Target: a DUF4440 domain-containing protein from Candidatus Pelagibacterales, possibly just one domain of it.

Target sequence: MSILEKLNKAIMEKDGAAAGELVHDDYKMFSHLKGEYVHMGKAGMVEAVSKGMMSPAKYRILFENDEIGFDHAYVTYQDGNTEALMCCWKFKDGKIIEVETGATKIPK

Starting nanobody, numbered sequentially along the chain: QVQLVETGGGLVQPGGSLRLSCTASGFNVDLAFMTWYRQAPGKQRELVAVIMVIPNYINYTDSVRGRFTISRDNTKNMVYLQMNSLKPEDTAVYYCNVLGDKSWGQGTQVTVSS

The two are predicted to dock like this:
Amino acid sequence: MSILEKLNKAIMEKDGAAAGELVHDDYKMFSHLKGEYVHMGKAGMVEAVSKGMMSPAKYRILFENDEIGFDHAYVTYQDGNTEALMCCWKFKDGKIIEVETGATKIPK
Amino acid sequence: QVQLVETGGGLVQPGGSLRLSCTASGFNVDLAFMTWYRQAPGKQRELVAVIMVIPNYINYTDSVRGRFTISRDNTKNMVYLQMNSLKPEDTAVYYCNVLGDKSWGQGTQVTVSS
Repeated sequence: MSILEKLNKAIMEKDGAAAGELVHDDYKMFSHLKGEYVHMGKAGMVEAVSKGMMSPAKYRILFENDEIGFDHAYVTYQDGNTEALMCCWKFKDGKIIEVETGATKIPK
Repeated sequence: QVQLVETGGGLVQPGGSLRLSCTASGFNVDLAFMTWYRQAPGKQRELVAVIMVIPNYINYTDSVRGRFTISRDNTKNMVYLQMNSLKPEDTAVYYCNVLGDKSWGQGTQVTVSS
């Protein structure tokens, strides 16, 4: 399984420890909307996964190699809102080191 | 330097309301995944609410859903927790933080007396 396949499995299973094994200690998130890095790192990703904050559906990997990956999912959050979420992932030393997210809100 | 200061706690009767405030400095709350946690005596600290810019959503632990509302005021760089229909089991020290950050402030005490 690729890194992105393993990450999606961890998210679906709410397995924050498994997600943490895939993530570099220097992990950071870039906000597409704000054009700046967000104050959340590896520990925040682990907690978000453990708490089941995201429920992905129709997950697709658009491209993935050893340096970069792109995926897409329809992600439903616990408040019932859904977004079409496309992410650009960067890898270092076989681990996720960065993500930039772009999302389109899906009307109810 | 990132600093978060919680205020607005107090003593309230069951069914009452309180609004907690979190004043942030050293960063913009719009660029953070802001949280409220609570810790009751003899229990582990638990996540209560989160507000995120990306994705644009709000989430709550099940025991407070429908009673608590998290919000932010970007002009004052503040985060709030509106707590309605308070119950004795809501008694705890409440903490504001960035999601996943392990550095905690003093918190603010909320006591719901029977």

All structures here were modeled, and every binding outcome is a prediction drawn from them rather than a measurement.

## Trial 1: L31D/I54Y

The L31D/I54Y variant was predicted to bind about as well as the starting design. In CDR1, L31 had rested against target K34 and E36, with a backbone hydrogen bond to H39. In a shifted pose, D31 lost that bond and formed a salt bridge with K34, but sat near the like-charged E36. In CDR2, Y54 traded contact with target L33 for a hydrogen bond to E83. Gains and losses may have canceled, and neither replacement was kept.

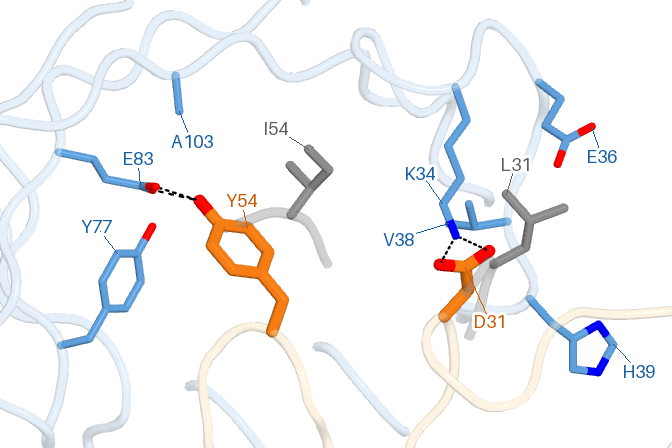
L31D/I54Y near target K34, E36 and E83, with old side chains gray, new ones orange and target residues blue. These views use one predicted model apiece and draw its polar contacts as dashes; a bond that most other predictions lack is treated as absent in the text.

## Trial 2: L31P/Y57L

With L31P/Y57L, predicted binding suffered, and the variant could not be placed reliably on the target. Proline lacks an amide hydrogen and restricts the backbone, which could have disturbed the pairing with target H39. Leucine also removed the CDR2 ring that had lain against target Y77 and D79, so either replacement could have been responsible.

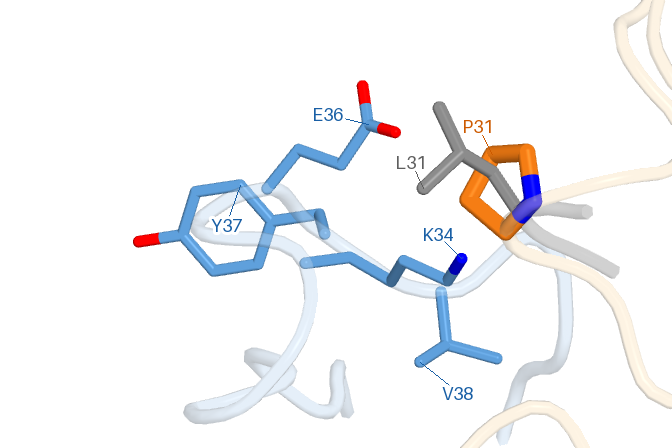
L31P with target K34, E36, Y37 and V38.

## Trial 3: D30W

The D30W variant's affinity was estimated to be lower than that of the running best. D30, in CDR1, had formed a salt bridge with target K34, which a bulky, neutral tryptophan cannot do. No dependable pose emerged, but losing that charge pair was a plausible cause.

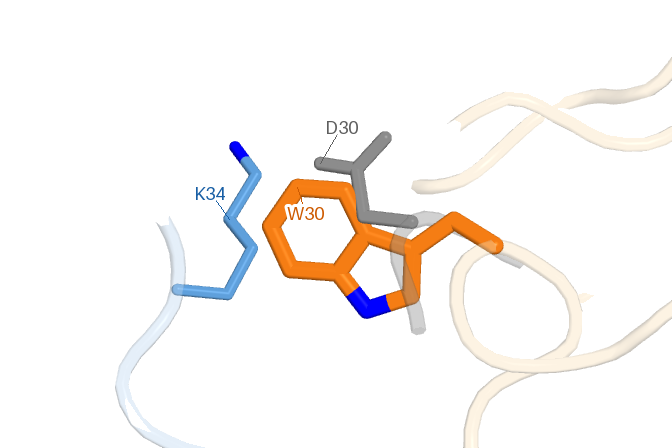
D30W beside target K34.

## Trial 4: N59E/L99N

Against the running best, N59E/L99N came out as the weaker predicted binder, with an uncertain pose. N59 in CDR2 had hydrogen-bonded to target Q78, while L99 in CDR3 had covered target G44, E47 and M53. A helix glycine leaves a flat patch that probably suits leucine better than polar asparagine, though the new charge at binder position 59 may also have mattered.

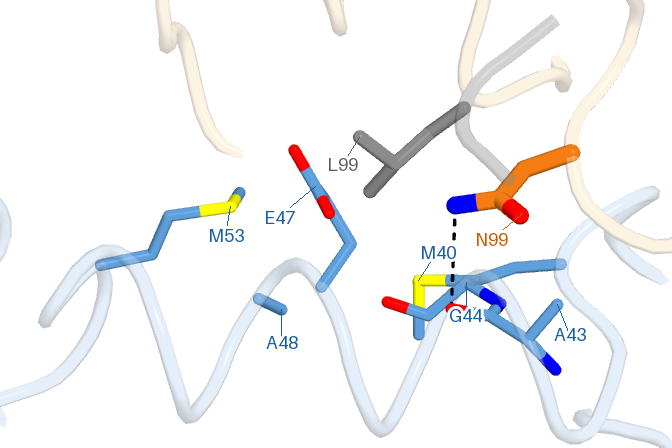
L99N with target G44, E47 and M53.

## Trial 5: N56S/I58M

Once N56S/I58M was in the sequence, expected affinity was about unchanged. These CDR2 residues had only grazed the target, N56 at E83 and I58 at D79. Afterward S56 brushed D79, M58 had no lasting contact, and a shifted pose brought binder Y57 against target E47. Neither side chain seemed to contribute much, and the starting design stayed.

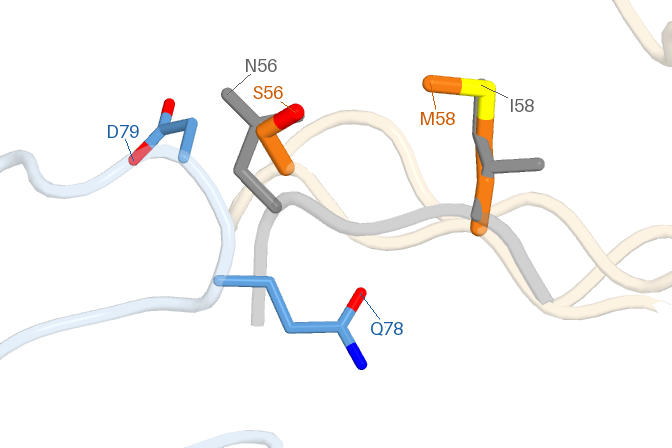
N56S/I58M near target Q78 and D79, with the old binder laid onto the new pose.

## Trial 6: V53T/G100A

The predicted effect of V53T/G100A was weaker binding, with no trustworthy pose. Threonine put a hydroxyl in CDR2 where V53 had leaned on target K34. Alanine added a methyl in CDR3 where the G100 backbone had hydrogen-bonded to target E47. Added polarity at one site or crowding at the other could explain the loss.

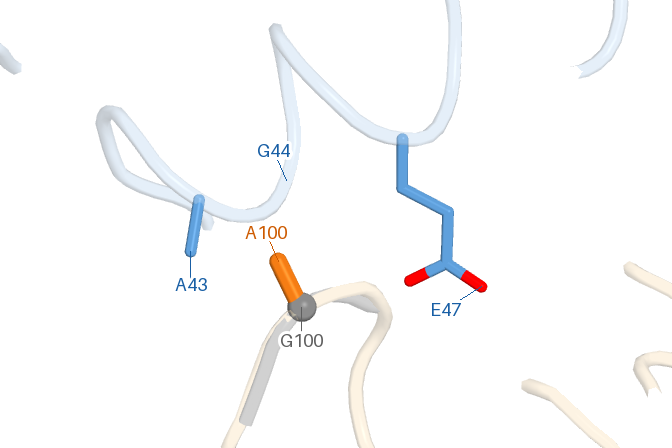
G100A near target A43, G44 and E47, with the variant laid onto the earlier pose.

## Trial 7: F33L/G100L

F33L/G100L was predicted to leave the binder far less able to bind, and its placement was unresolved. The CDR1 ring of F33 had nestled among target M29, V38 and M40, a hydrophobic patch that leucine might fill less completely. L100 also brought bulk to a position close to the target helix. The two effects could not be separated.

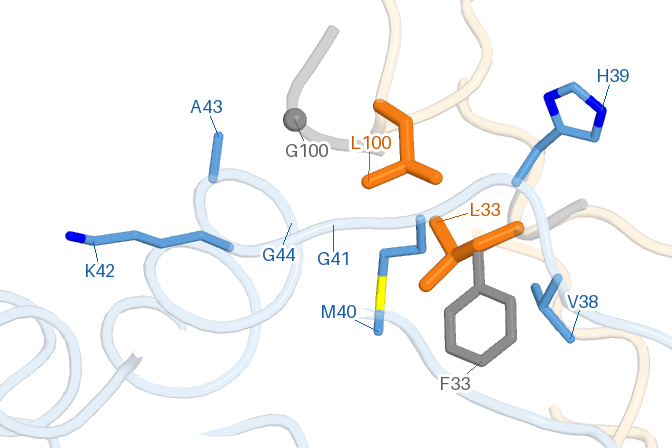
F33L/G100L near target V38, M40 and G44, with the variant laid onto the earlier pose.

## Trial 8: I58L

Modeled binding was essentially unaffected by I58L. Isoleucine had only skimmed target D79, and leucine made no steady contact. As with methionine earlier, the side chain here appeared to matter little, and the replacement was not kept.

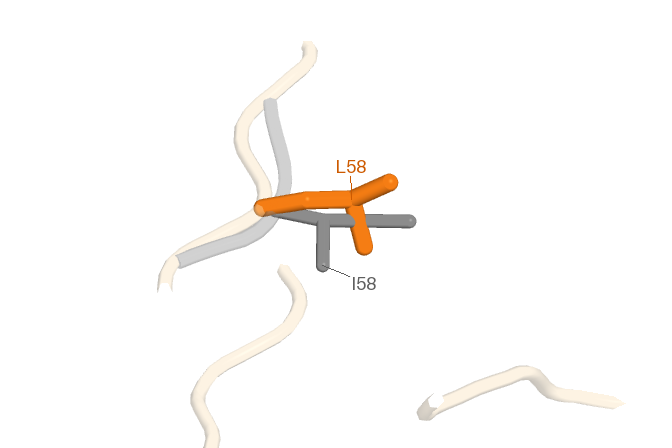
I58L, with the old binder laid onto the new pose and no target residue close enough to draw.

## Trial 9: L99F

The L99F variant's estimated affinity fell below that of the running best. No reliable pose was found, so the new contacts were unknown. Phenylalanine is hydrophobic too, which suggested that shape mattered: a rigid ring may fit over target G44, E47 and M53 less well than leucine.

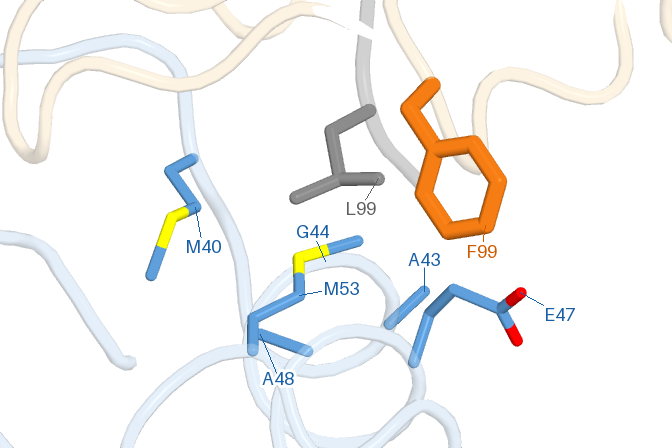
L99F with target G44, E47 and M53.

## Trial 10: L31Y

Compared with the running best, L31Y was predicted to bind far more weakly. The pose was uncertain, but a large ring may have been hard to accommodate beside target K34 and E36 while the backbone stayed paired with H39.

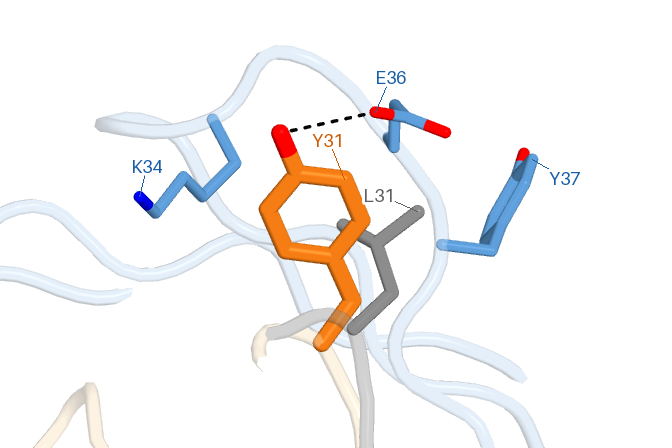
L31Y with target K34, E36 and Y37.

## Trial 11: L31V/N59H

With L31V/N59H in place, predicted affinity was far higher, and this became the running best. V31 kept leucine's contacts with target K34, E36 and H39, and valine's preference for extended backbones may have helped. H59 gave up the hydrogen bond to target Q78 but lay against both Q78 and M53.

Nearby, binder M52, V53 and Y57 gained contacts with target Y77, V38 and N81, respectively, while binder P55 lost one with Y77. Neither replacement was tried alone, so the credit belonged to the pair.

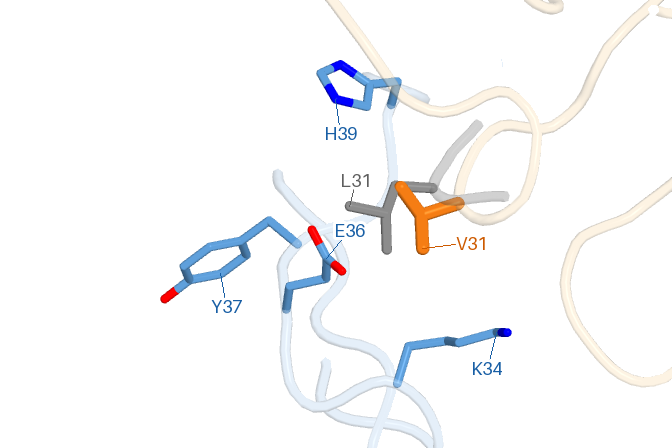
L31V with target K34, E36, Y37 and H39.

## Trial 12: H59Q

H59Q was expected to weaken binding. Glutamine still touched target M53 and Q78 and added a hydrogen bond to the M53 backbone, while CDR3 gained contacts with target A48 and E47. However, binder Y37, L47 and V50 lost their packing against target E47, K51 and M53. Histidine's ring may have seated that face of the nanobody better, and it stayed.

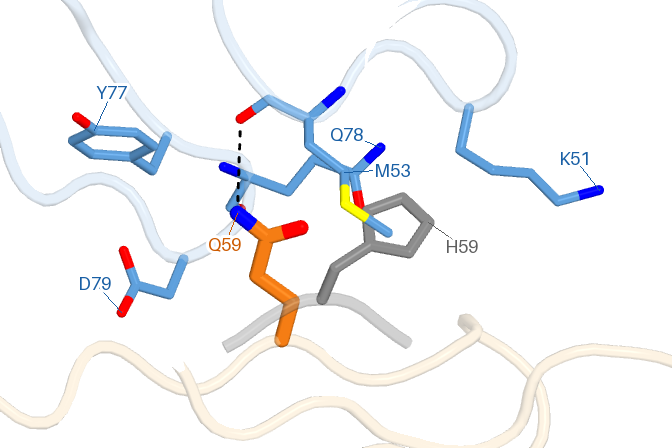
H59Q with target K51, M53 and Q78.

## Trial 13: Y57H/L99S

The Y57H/L99S variant was predicted to be much less able to bind. Y57 had by now been touching target Y77, N81 and E83, with a hydrogen bond to E83. H57 kept Y77 and E83 and bonded to D79, though binder I58 lost its backbone bond to D79. S99 merely skirted the target around G44, giving up leucine's cover of that residue, E47 and M53. That lost packing was a likely contributor, although it was not isolated.

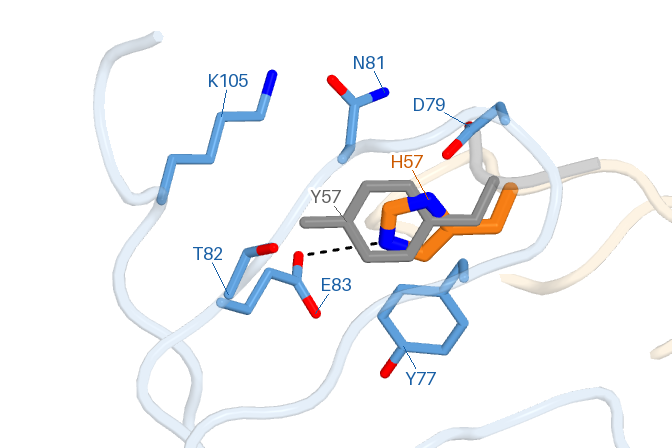
Y57H with target Y77, D79, N81 and E83.

## Trial 14: Y57S

With Y57S, modeled binding improved, giving a new running best. Serine kept contact with target Y77 and hydrogen-bonded to N81 instead of E83, while binder V53 gained contact with target K34. The ring was evidently dispensable, and a small polar side chain may have let CDR2 settle more comfortably.

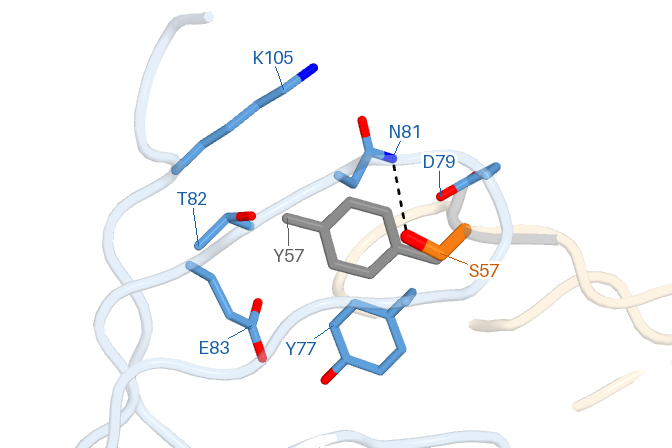
Y57S with target Y77, N81 and E83.

## Trial 15: G100R

The G100R variant's affinity was estimated to be far below that of the running best. G100 had been lightly touching target A43, G44 and E47. Arginine might in principle pair with E47, but no credible pose was obtained. Together with the alanine and leucine variants, this suggested a need for glycine's small size or backbone freedom.

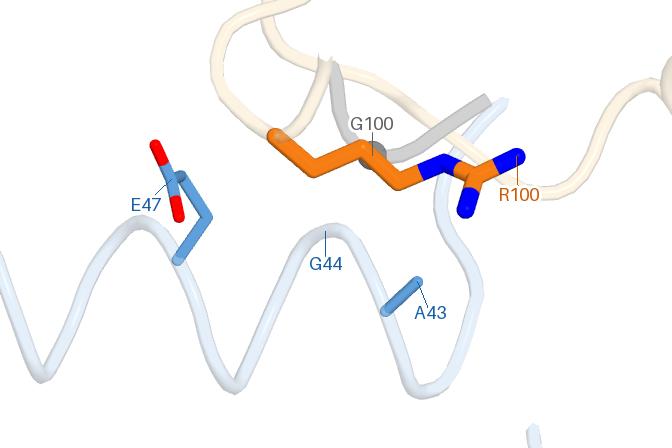
G100R with target A43, G44 and E47.

## Trial 16: P55W/I58T

Relative to the running best, P55W/I58T was computed to bind more tightly, and both replacements were carried forward. P55 had sat against target Y77 and E83. W55 reached L33, A103 and K105 and hydrogen-bonded to E83, while binder I54 picked up Y77. T58 kept the backbone bond to target D79.

An indole offers both a broad nonpolar face and a hydrogen-bond donor, which suits such a mixed surface. The contacts pointed toward tryptophan, but its effect was not tested separately.

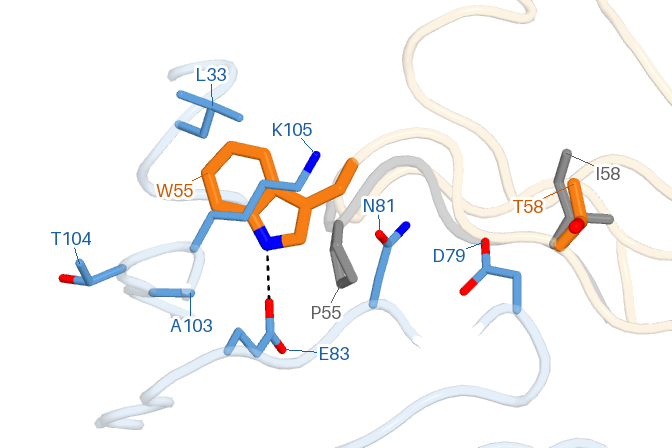
P55W/I58T with target L33, D79, E83, A103 and K105.

## Trial 17: F27L/V31L

Once F27L/V31L was introduced, expected affinity was lower. Both CDR1 positions kept their target partners, H39 for L27 and K34, E36 and H39 for L31, so local contacts did not explain the drop. CDR2 rearranged: binder M52 lost target Y77 and binder V53 lost K34 and V38, while binder I54 gained V38 and W55 gained M54 and Y77.

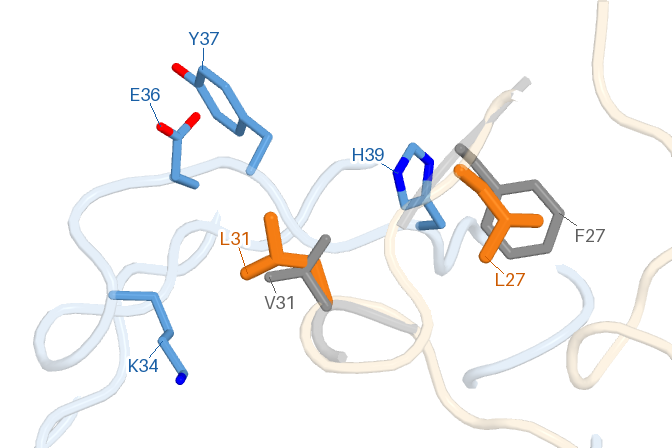
V31L/F27L with target K34, E36 and H39.

## Trial 18: V31L/N56P

The predicted effect of V31L/N56P was much weaker binding. L31 matched valine's contacts, and P56, like asparagine, only grazed target D79. Elsewhere, binder Y37, I54 and W55 lost packing against target E47, Y77 and L33. Proline may have distorted CDR2, or leucine may have nudged the whole fit. Both returns to L31 fared worse, but each came with another replacement.

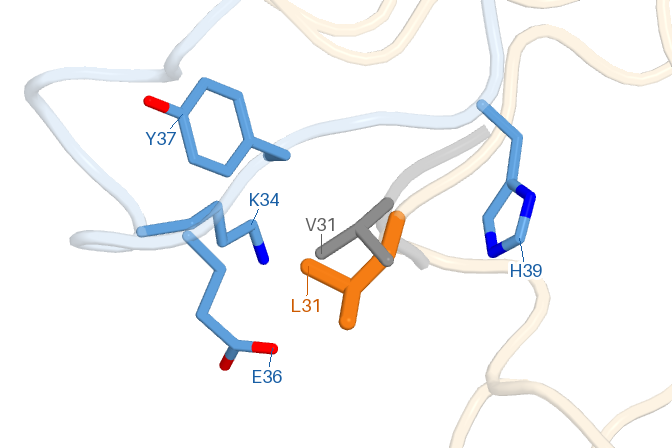
V31L with target K34, E36, Y37 and H39.

## The overall best design

The best design came from trial 16 and carried L31V/P55W/Y57S/I58T/N59H. It was predicted to bind far better than the start, with a confidently modeled interface.

Final sequence: QVQLVETGGGLVQPGGSLRLSCTASGFNVDVAFMTWYRQAPGKQRELVAVIMVIWNSTHYTDSVRGRFTISRDNTKNMVYLQMNSLKPEDTAVYYCNVLGDKSWGQGTQVTVSS

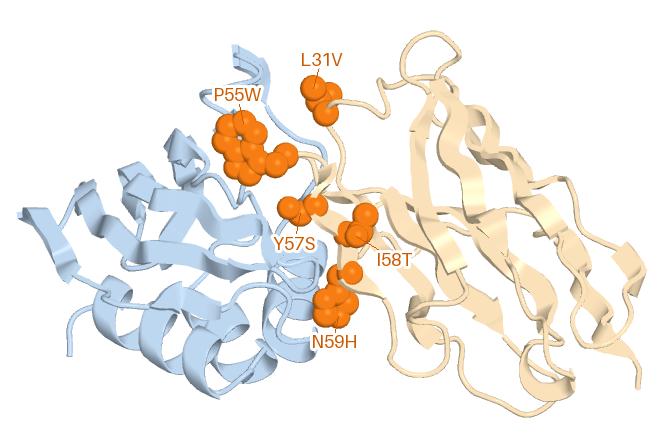
The final complex, with the target pale blue, the binder pale orange and side chains that differ from the start as orange spheres.

## What the predictions favor

In CDR1, the predictions favored an acidic D30 opposite target K34 and a compact V31 whose backbone paired with target H39. The best design also retained aromatic F27 against H39 and F33 in the target's M29/V38/M40 patch, though neither was varied alone.

In CDR2, they favored a large aromatic at 55 reaching target L33, A103 and K105, a small polar residue at 57 for N81, and histidine at 59 against M53 and Q78. Position 58 tolerated several side chains and bonded through its backbone. At the target helix, leucine at binder position 99 and glycine at 100 were preferred, with framework Y37 hydrogen-bonding to target E47.

The clearest things to avoid were aromatic rings at binder positions 30, 31 and 99, arginine at 100 and glutamine at 59. Proline at 31 or 56, polar residues at 99, and alanine or leucine at 100 also accompanied weaker predicted binding, but only in paired replacements.